Target, a DUF2769 domain-containing protein from bacteria: MNQTTDVKVPFTRPNAKKCICWKCPVQADSECIEKNAEKMGEVMTTNFFEPDIIPGLYCSSGVAFCKDIDTSRPCICPECPVFIEYGLEKCHPTHHYCKNGRAICPF

Starting design, a 65-residue minibinder: NPPPTYRDLERVRRLIRLSYYHIMFILSIPEDFMSEEFYRLLSKRIQEHFELLAEFRRIRRELNQ

The two are predicted to dock like this:
């Protein structure tokens, strides 16, 4: 009998507002992330709320689309309001969602 | 301990741009603008933005020595 849930963190604008990936050292040197963030900041119609563009919420969407991030750097997800609110310390993985994929939580 | 490099300056510049775009994203979503939670979040992000600006100026000064 399956007791695990699939996706714990909904991919929503309120969660994206609370996300702190924008200040994460992992993304700080990525030109791909900077370009996508610029697109997000320039969207007048708010139609560009997609995992491939939003530079965050990888705990919801999975591995980052941008490949020029530096995953050897420290992850700050344990300090994130989304991480805390959804209790992700009890899930897998517990860091570097941008590399390891979305949070999968038992029951 | 080691002095900053131009790579460090560029990293902080990118963080400043990311911080700016995230603040614009927060402001672009028509939600509860008047909530105390919203203002606390926005205030924190703006404070962090100014800390990045201060760090940028500090690194620039050290590189000009």
């Amino acid at each position: 009998m399956n007791q695990t849930t699939d996706v714990k963190v909904p991919f929503t604008r309120p969660n994206a507002k609370k996300c702190i990936c924008w200040k994460c050292p992992v993304q700080a040197d990525s030109e791909c992330i900077e370009k996508n963030a610029e697109k997000m900041g320039e969207v007048m119609t708010t139609n560009f709320f997609e995992p491939d563009i939003i530079p965050g919420l990888y705990c919801s969407s999975g591995v980052a689309f941008c490949k020029d991030i530096d995953t050897s750097r420290p992850c700050i997800c344990p300090e994130c309001p989304v991480f805390i609110e959804y209790g992700l310390e009890k899930c897998h993985p517990t860091h570097h969602y941008c590399k390891n994929g979305r949070a999968i939580c038992p029951f | 301990n080691p002095p900053p490099t131009y790579r460090d300056l560029e990293r902080v510049r990118r963080l400043i741009r990311l911080s700016y775009y995230h603040i614009m994203f927060i402001l672009s979503i028509p939600e509860d603008f008047m909530s105390e939670e919203f203002y606390r979040l926005l205030s924190k992000r703006i404070q962090e933005h100014f800390e990045l600006l201060a760090e940028f100026r500090r690194i620039r000064r050290e590189l000009n020595q």

All structures and binding changes here are computed estimates that only experiments could confirm.

## Design 1: I29T

Binder Ile29, in the loop after the first helix, rests against the target's Arg13 and Lys17. With threonine there, the design is predicted to bind more tightly than the starting sequence, and it becomes the reference for further replacements. Thr29 keeps the packing and adds a hydrogen bond to Lys17. A hydroxyl probably suits these charged neighbours better than pure hydrocarbon does.

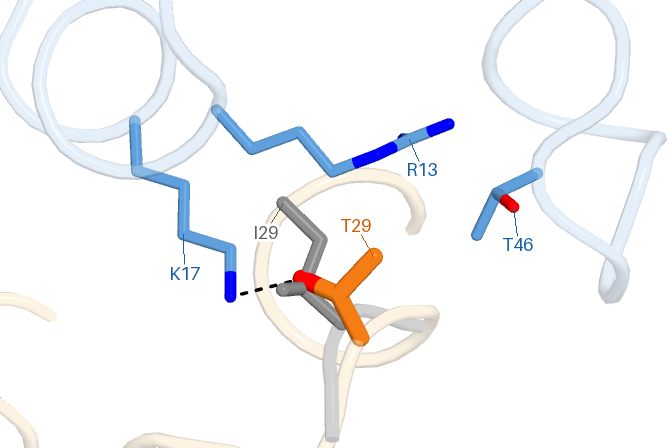
I29T beside target Arg13, Lys17 and Thr46, with the old side chain in gray, the new one in orange and target residues in blue. The close-ups each come from a single predicted structure, whose polar contacts are dashed; a bond that most other predictions lack is treated as absent in the text.

## Design 2: F25V

Phe25, on the binder's first helix, lies against target Ala16, Lys17, Met40 and Phe49. Predicted binding is much weaker with valine, so the reference stands. Val25 only grazes Arg13, Ala16 and Lys17 and no longer reaches Met40 or Phe49. The short side chain likely leaves a hydrophobic pocket unfilled, and small packing gains elsewhere do not compensate.

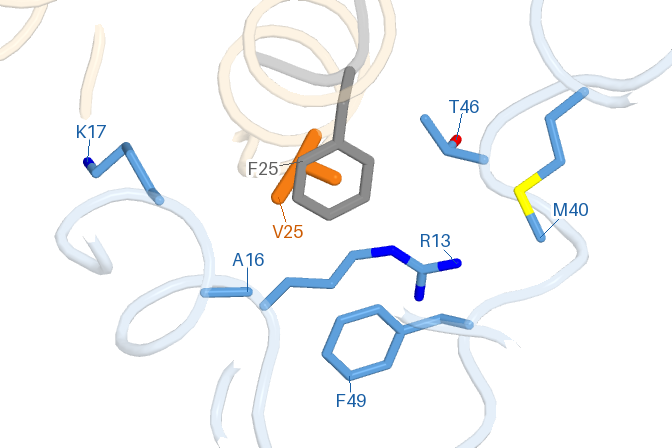
F25V with target Ala16, Lys17, Met40 and Phe49.

## Design 3: F25Y

Tyrosine adds a hydroxyl to the binder ring that contacts target Ala16, Lys17, Met40 and Phe49. This design is predicted to bind more weakly and is set aside. Tyr25 retains all those partners and also touches Arg13, so lost contacts do not explain the result. The hydroxyl may be costly to bury without a hydrogen-bond partner.

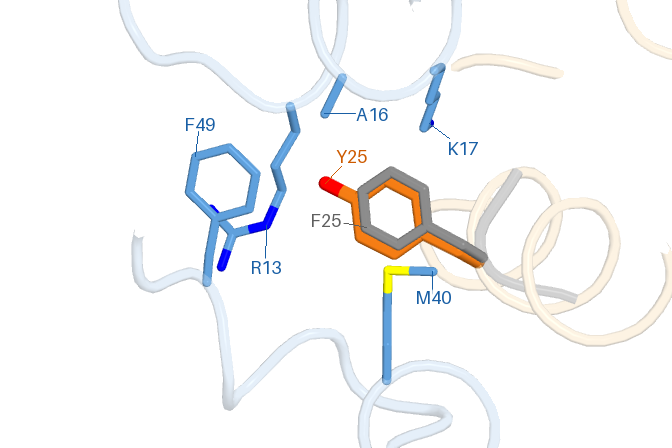
F25Y among target Arg13, Ala16, Lys17, Met40 and Phe49.

## Design 4: F25D

Aspartate puts a short, charged side chain where binder Phe25 meets the target's Met40, Phe49, Ala16 and Lys17. Far weaker binding is predicted, and Phe25 stays. The variant has no reliable modelled placement on the target. Although Lys17 is close, a carboxylate would give up the ring's packing and shed water next to nonpolar groups, probably a heavy cost.

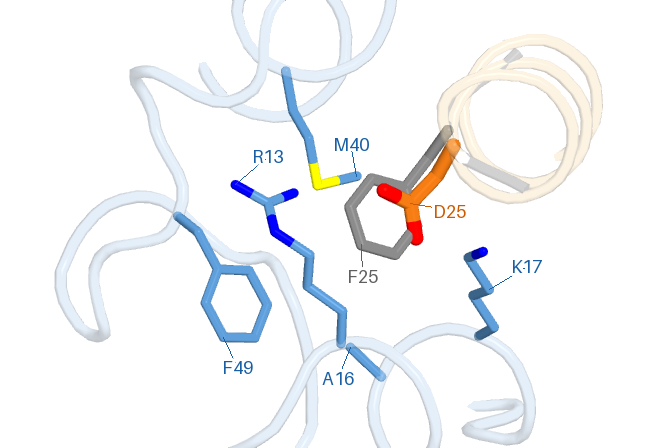
F25D laid onto the reference's pose, with target Ala16, Lys17, Met40 and Phe49.

## Design 5: L18P/F25M

Both replacements fall in the binder's first helix, where Leu18 contacts target Trp22 and Ile33 and Phe25 fills the pocket by Met40 and Phe49. The pair is predicted to bind more weakly and is not kept. Pro18 touches only target Ala37, Met25 touches only Ala16, and binder Arg17 loses its salt bridge to target Glu34. Proline may distort the helix, and flexible methionine may fill the pocket less well than a ring, but their effects cannot be separated.

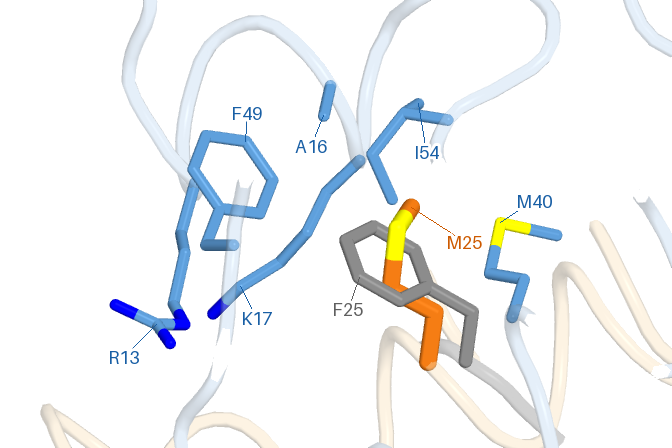
The F25M replacement with target Ala16, Met40, Phe49 and Ile54.

## Design 6: F25I/S28M

Binder Ser28, at the end of the first helix, touches target Met44, one turn beyond Phe25 and its pocket. With methionine at 28 and isoleucine at 25, the design is predicted to bind much more weakly, leaving the reference unchanged. Its position on the target is too uncertain to assign contacts. Isoleucine branches near the backbone as valine does and may likewise underfill the pocket, though Met28 could also contribute.

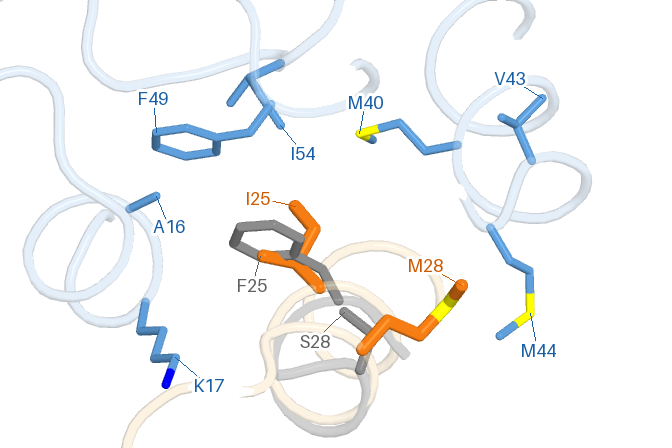
F25I/S28M with target Ala16, Met40, Met44 and Phe49.

## Design 7: F25Q/I26Y

Binder Phe25 and Ile26 both lean on target Lys17, with Phe25 also reaching Ala16, Met40 and Phe49. Predicted binding falls sharply when they become glutamine and tyrosine, and neither is retained. No dependable bound arrangement emerges. A polar amide in the pocket is a plausible cause, given the other results at 25, while the effect of the bulkier Tyr26 is unknown.

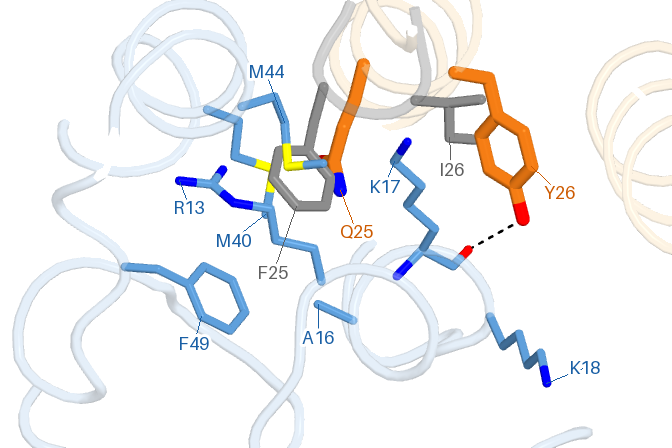
F25Q/I26Y near target Lys17, Lys18, Met40 and Phe49.

## Design 8: T29N/E31D

Binder Thr29 packs against target Arg13 and Lys17 and hydrogen-bonds to the lysine, which binder Glu31, in the second helix, only brushes. The design is predicted to bind about as tightly as the reference, which stays in place. Asn29 makes a backbone hydrogen bond with Lys17, Asp31 has no lasting target contact, and binder Arg14 gains a salt bridge to target Asp29. This edge of the interface seems to tolerate different small polar residues.

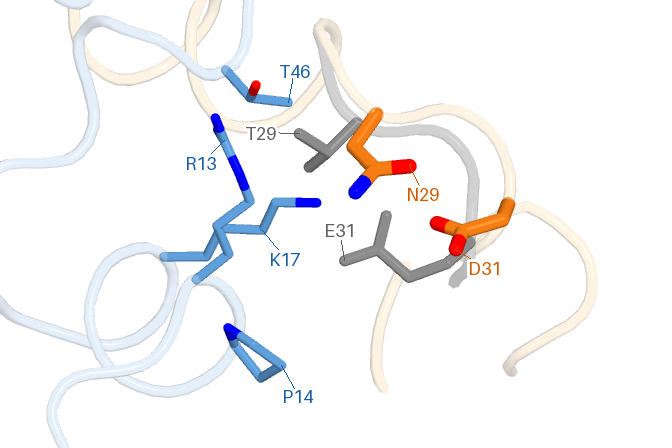
T29N/E31D beside target Arg13, Pro14 and Lys17.

## Design 9: H22Q

His22, midway along the binder's first helix, packs against target Lys17 and Trp22 and hydrogen-bonds to the Lys17 backbone. Glutamine gives a design predicted to bind more weakly, so histidine remains. Gln22 bonds to the backbone of both Ala16 and Lys17 and still touches Trp22, but loses the packing on Lys17. The flat, rigid ring apparently offers a fit that extra hydrogen bonding cannot replace.

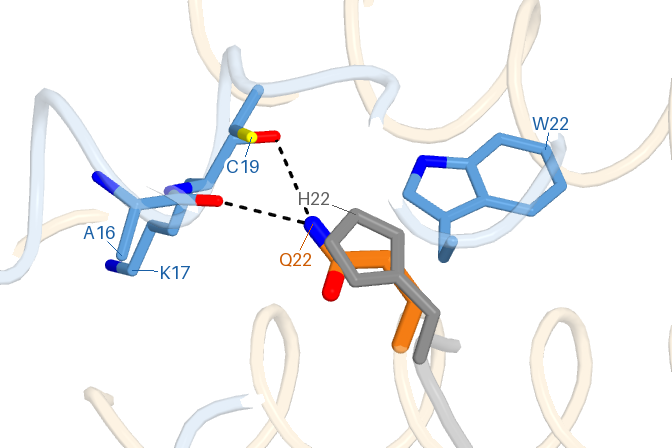
H22Q with target Ala16, Lys17, Cys19 and Trp22.

## Design 10: R11A/L18N

In the binder's first helix, Arg11 rests on target Ala28 and Leu18 on target Trp22 and Ile33. Much weaker binding is predicted for alanine and asparagine at these positions, and the design is dropped. It settles into no trustworthy pose. Asparagine brings a polar group to a hydrophobic patch, while alanine removes a positive charge near the target's acidic Asp29. Either or both could be responsible.

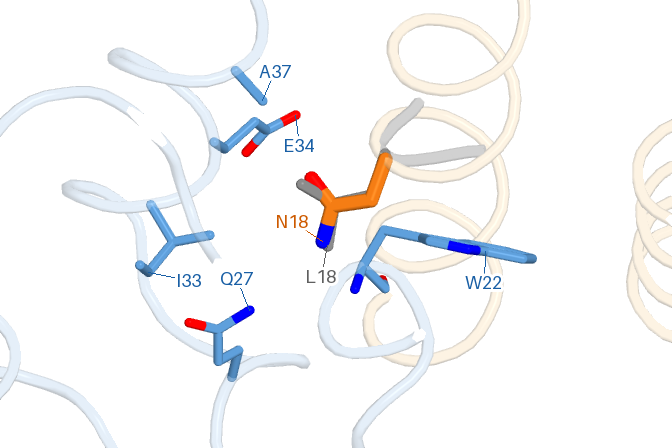
The L18N replacement laid onto the reference's pose, with target Trp22, Ile33 and Ala37.

## Design 11: R17H/T29D

Binder Arg17, in the first helix, forms a salt bridge with target Glu34, while loop residue Thr29 contacts target Arg13 and Lys17. Together the replacements are predicted to bind more tightly, and this design becomes the reference. His17 packs against Glu34 and hydrogen-bonds to it, and the binder's new Asp29 forms a salt bridge with Lys17. Binder Arg11 also gains a salt bridge to the target's own Asp29, and binder Arg14 bonds to the backbone of target Ala28. An acid beside the basic Arg13 and Lys17 is a likely benefit, but neither replacement is tested alone.

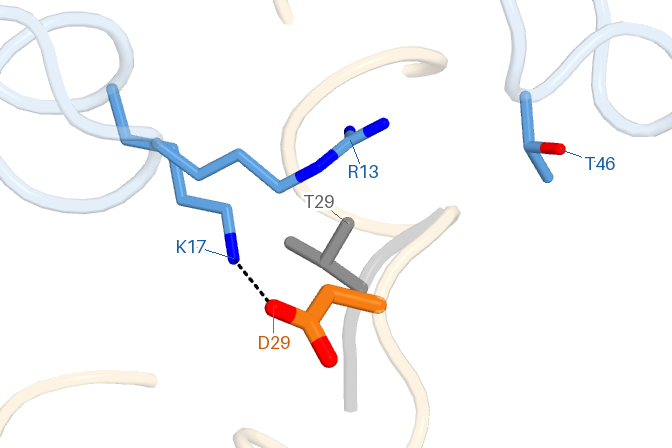
The T29D replacement with target Arg13, Lys17 and Thr46.

## Design 12: L18I/S28Q

Binder Leu18 contacts target Trp22 and Ile33, and binder Ser28 now only skims target Arg13. Tighter binding is predicted with isoleucine and glutamine, and both pass into the new reference. Ile18 keeps leucine's partners and adds Glu34 and Ala37. Gln28 hydrogen-bonds to Arg13 and the backbone of Met40 and Glu42, and packs against Thr46. Nearby, binder His22 shifts its hydrogen bond to the target's Ala16 backbone and picks up Met40. Broader packing at 18 and a longer polar reach at 28 may both help, in unknown shares.

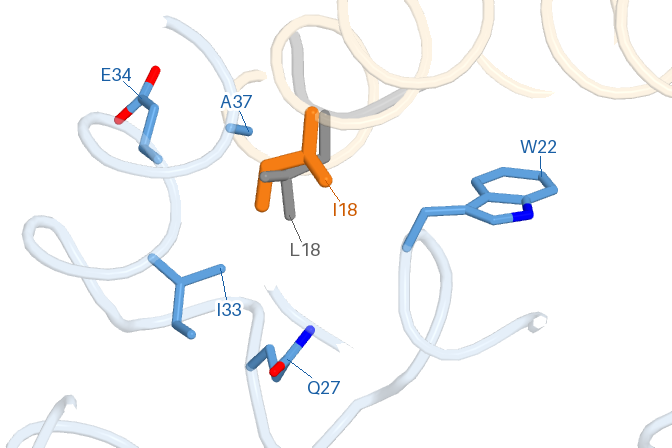
The L18I replacement with target Trp22, Ile33, Glu34 and Ala37.

## Design 13: I18E

Binder Ile18 sits among target Trp22, Ile33, Glu34 and Ala37. The glutamate variant is predicted to bind far more weakly, so isoleucine is retained. No bound pose can be assigned with confidence. The carboxylate would face a largely hydrophobic patch and the like charge of Glu34, both probably unfavorable.

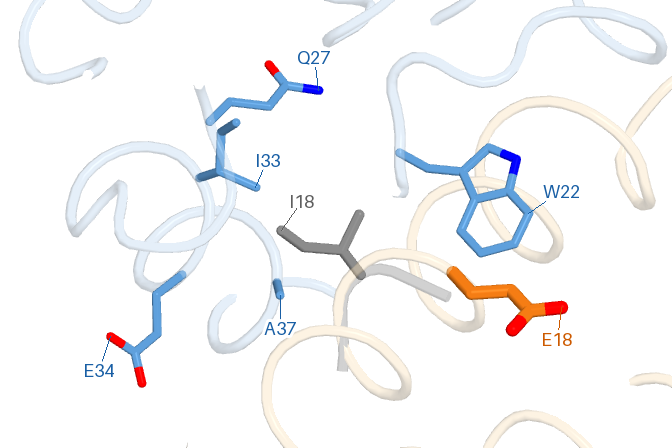
I18E with target Trp22, Ile33, Glu34 and Ala37.

## Design 14: R7H/D32N

Binder Arg7, early in the first helix, forms a salt bridge with target Asp29, and binder Asp32, in the second helix, forms one with target Lys17. Histidine and asparagine weaken predicted binding, and the reference holds. Each keeps its partner through a hydrogen bond instead of a salt bridge, and binder Gln28 loses its bond to target Arg13. Full charges seem preferable at one or both positions.

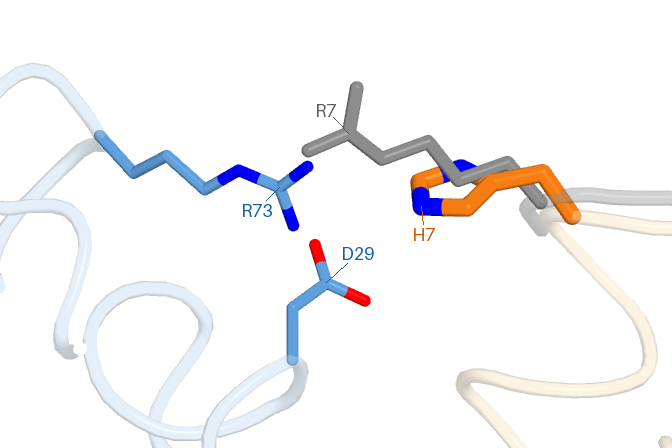
The R7H replacement near target Asp29 and Arg73.

## Design 15: H22E

Binder His22 now hydrogen-bonds to the backbone of target Ala16 and packs against Lys17, Trp22 and Met40. With glutamate, the design is predicted to bind more weakly and is not carried forward. Glu22 keeps only the Trp22 contact and forms no salt bridge with Lys17. A carboxylate cannot donate a hydrogen bond to a backbone carbonyl and, as with glutamine, the loss of ring packing probably matters.

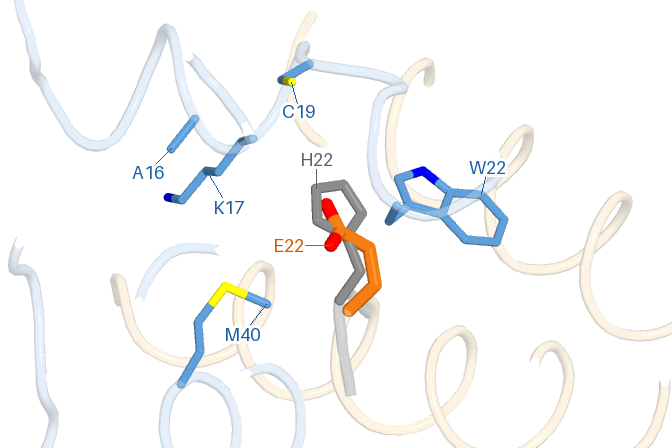
H22E with target Ala16, Lys17, Trp22 and Met40.

## Design 16: R7Q/Y21I

Binder Arg7 pairs with target Asp29, and binder Tyr21, further along the first helix, lies across target Ala37, Glu38 and Gly41. Replacing them with glutamine and isoleucine gives much weaker predicted binding, and the reference is unchanged. Gln7 scarcely meets Asp29, Ile21 no longer reaches Gly41, and binder Ile18 loses contact with target Ile33. The missing charge and the smaller side chain may together loosen the helix's fit, though neither is isolated.

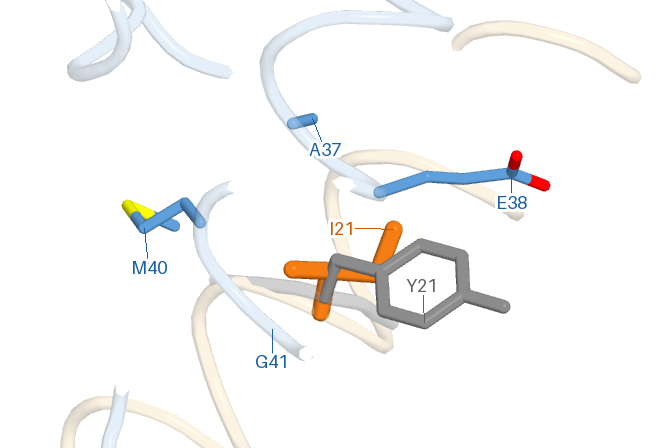
The Y21I replacement with target Ala37, Glu38, Met40 and Gly41.

## What the predictions favor

Design 12 is the best overall. It carries R17H/L18I/S28Q/I29D relative to the start and is predicted to bind much more tightly, with a confidently modelled interface.

Final sequence: NPPPTYRDLERVRRLIHISYYHIMFILQDPEDFMSEEFYRLLSKRIQEHFELLAEFRRIRRELNQ

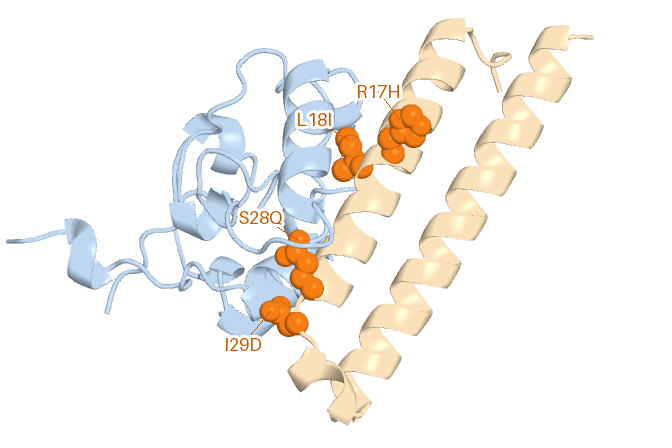
The final complex, with the target in pale blue, the binder in pale orange and side chains that differ from the start as orange spheres.

The binder's first helix carries most of the interface. The predictions favor phenylalanine at 25, against target Met40 and Phe49, and a branched hydrophobic residue at 18, against Trp22 and Ile33. Between them, histidine at 22 combines ring packing with a hydrogen bond to the target backbone. Tyrosine at 21 also appears worth keeping, although it is only changed as part of a pair.

Around this core, the predictions favor polar and complementary charged groups, mostly on evidence from paired replacements. Binder Arg7 and Arg11 face target Asp29, binder Arg14 and His17 face target Glu34, and binder Asp29 and Asp32 face the basic patch around target Lys17. Glutamine at 28 reaches target Arg13 and nearby backbone.

The changes to avoid are smaller or more polar side chains at 25, even tyrosine, along with acids at 18 or 22 and glutamine in place of His22. Proline or asparagine at 18 and loss of the charge at 7 also appear only in designs predicted to bind more weakly.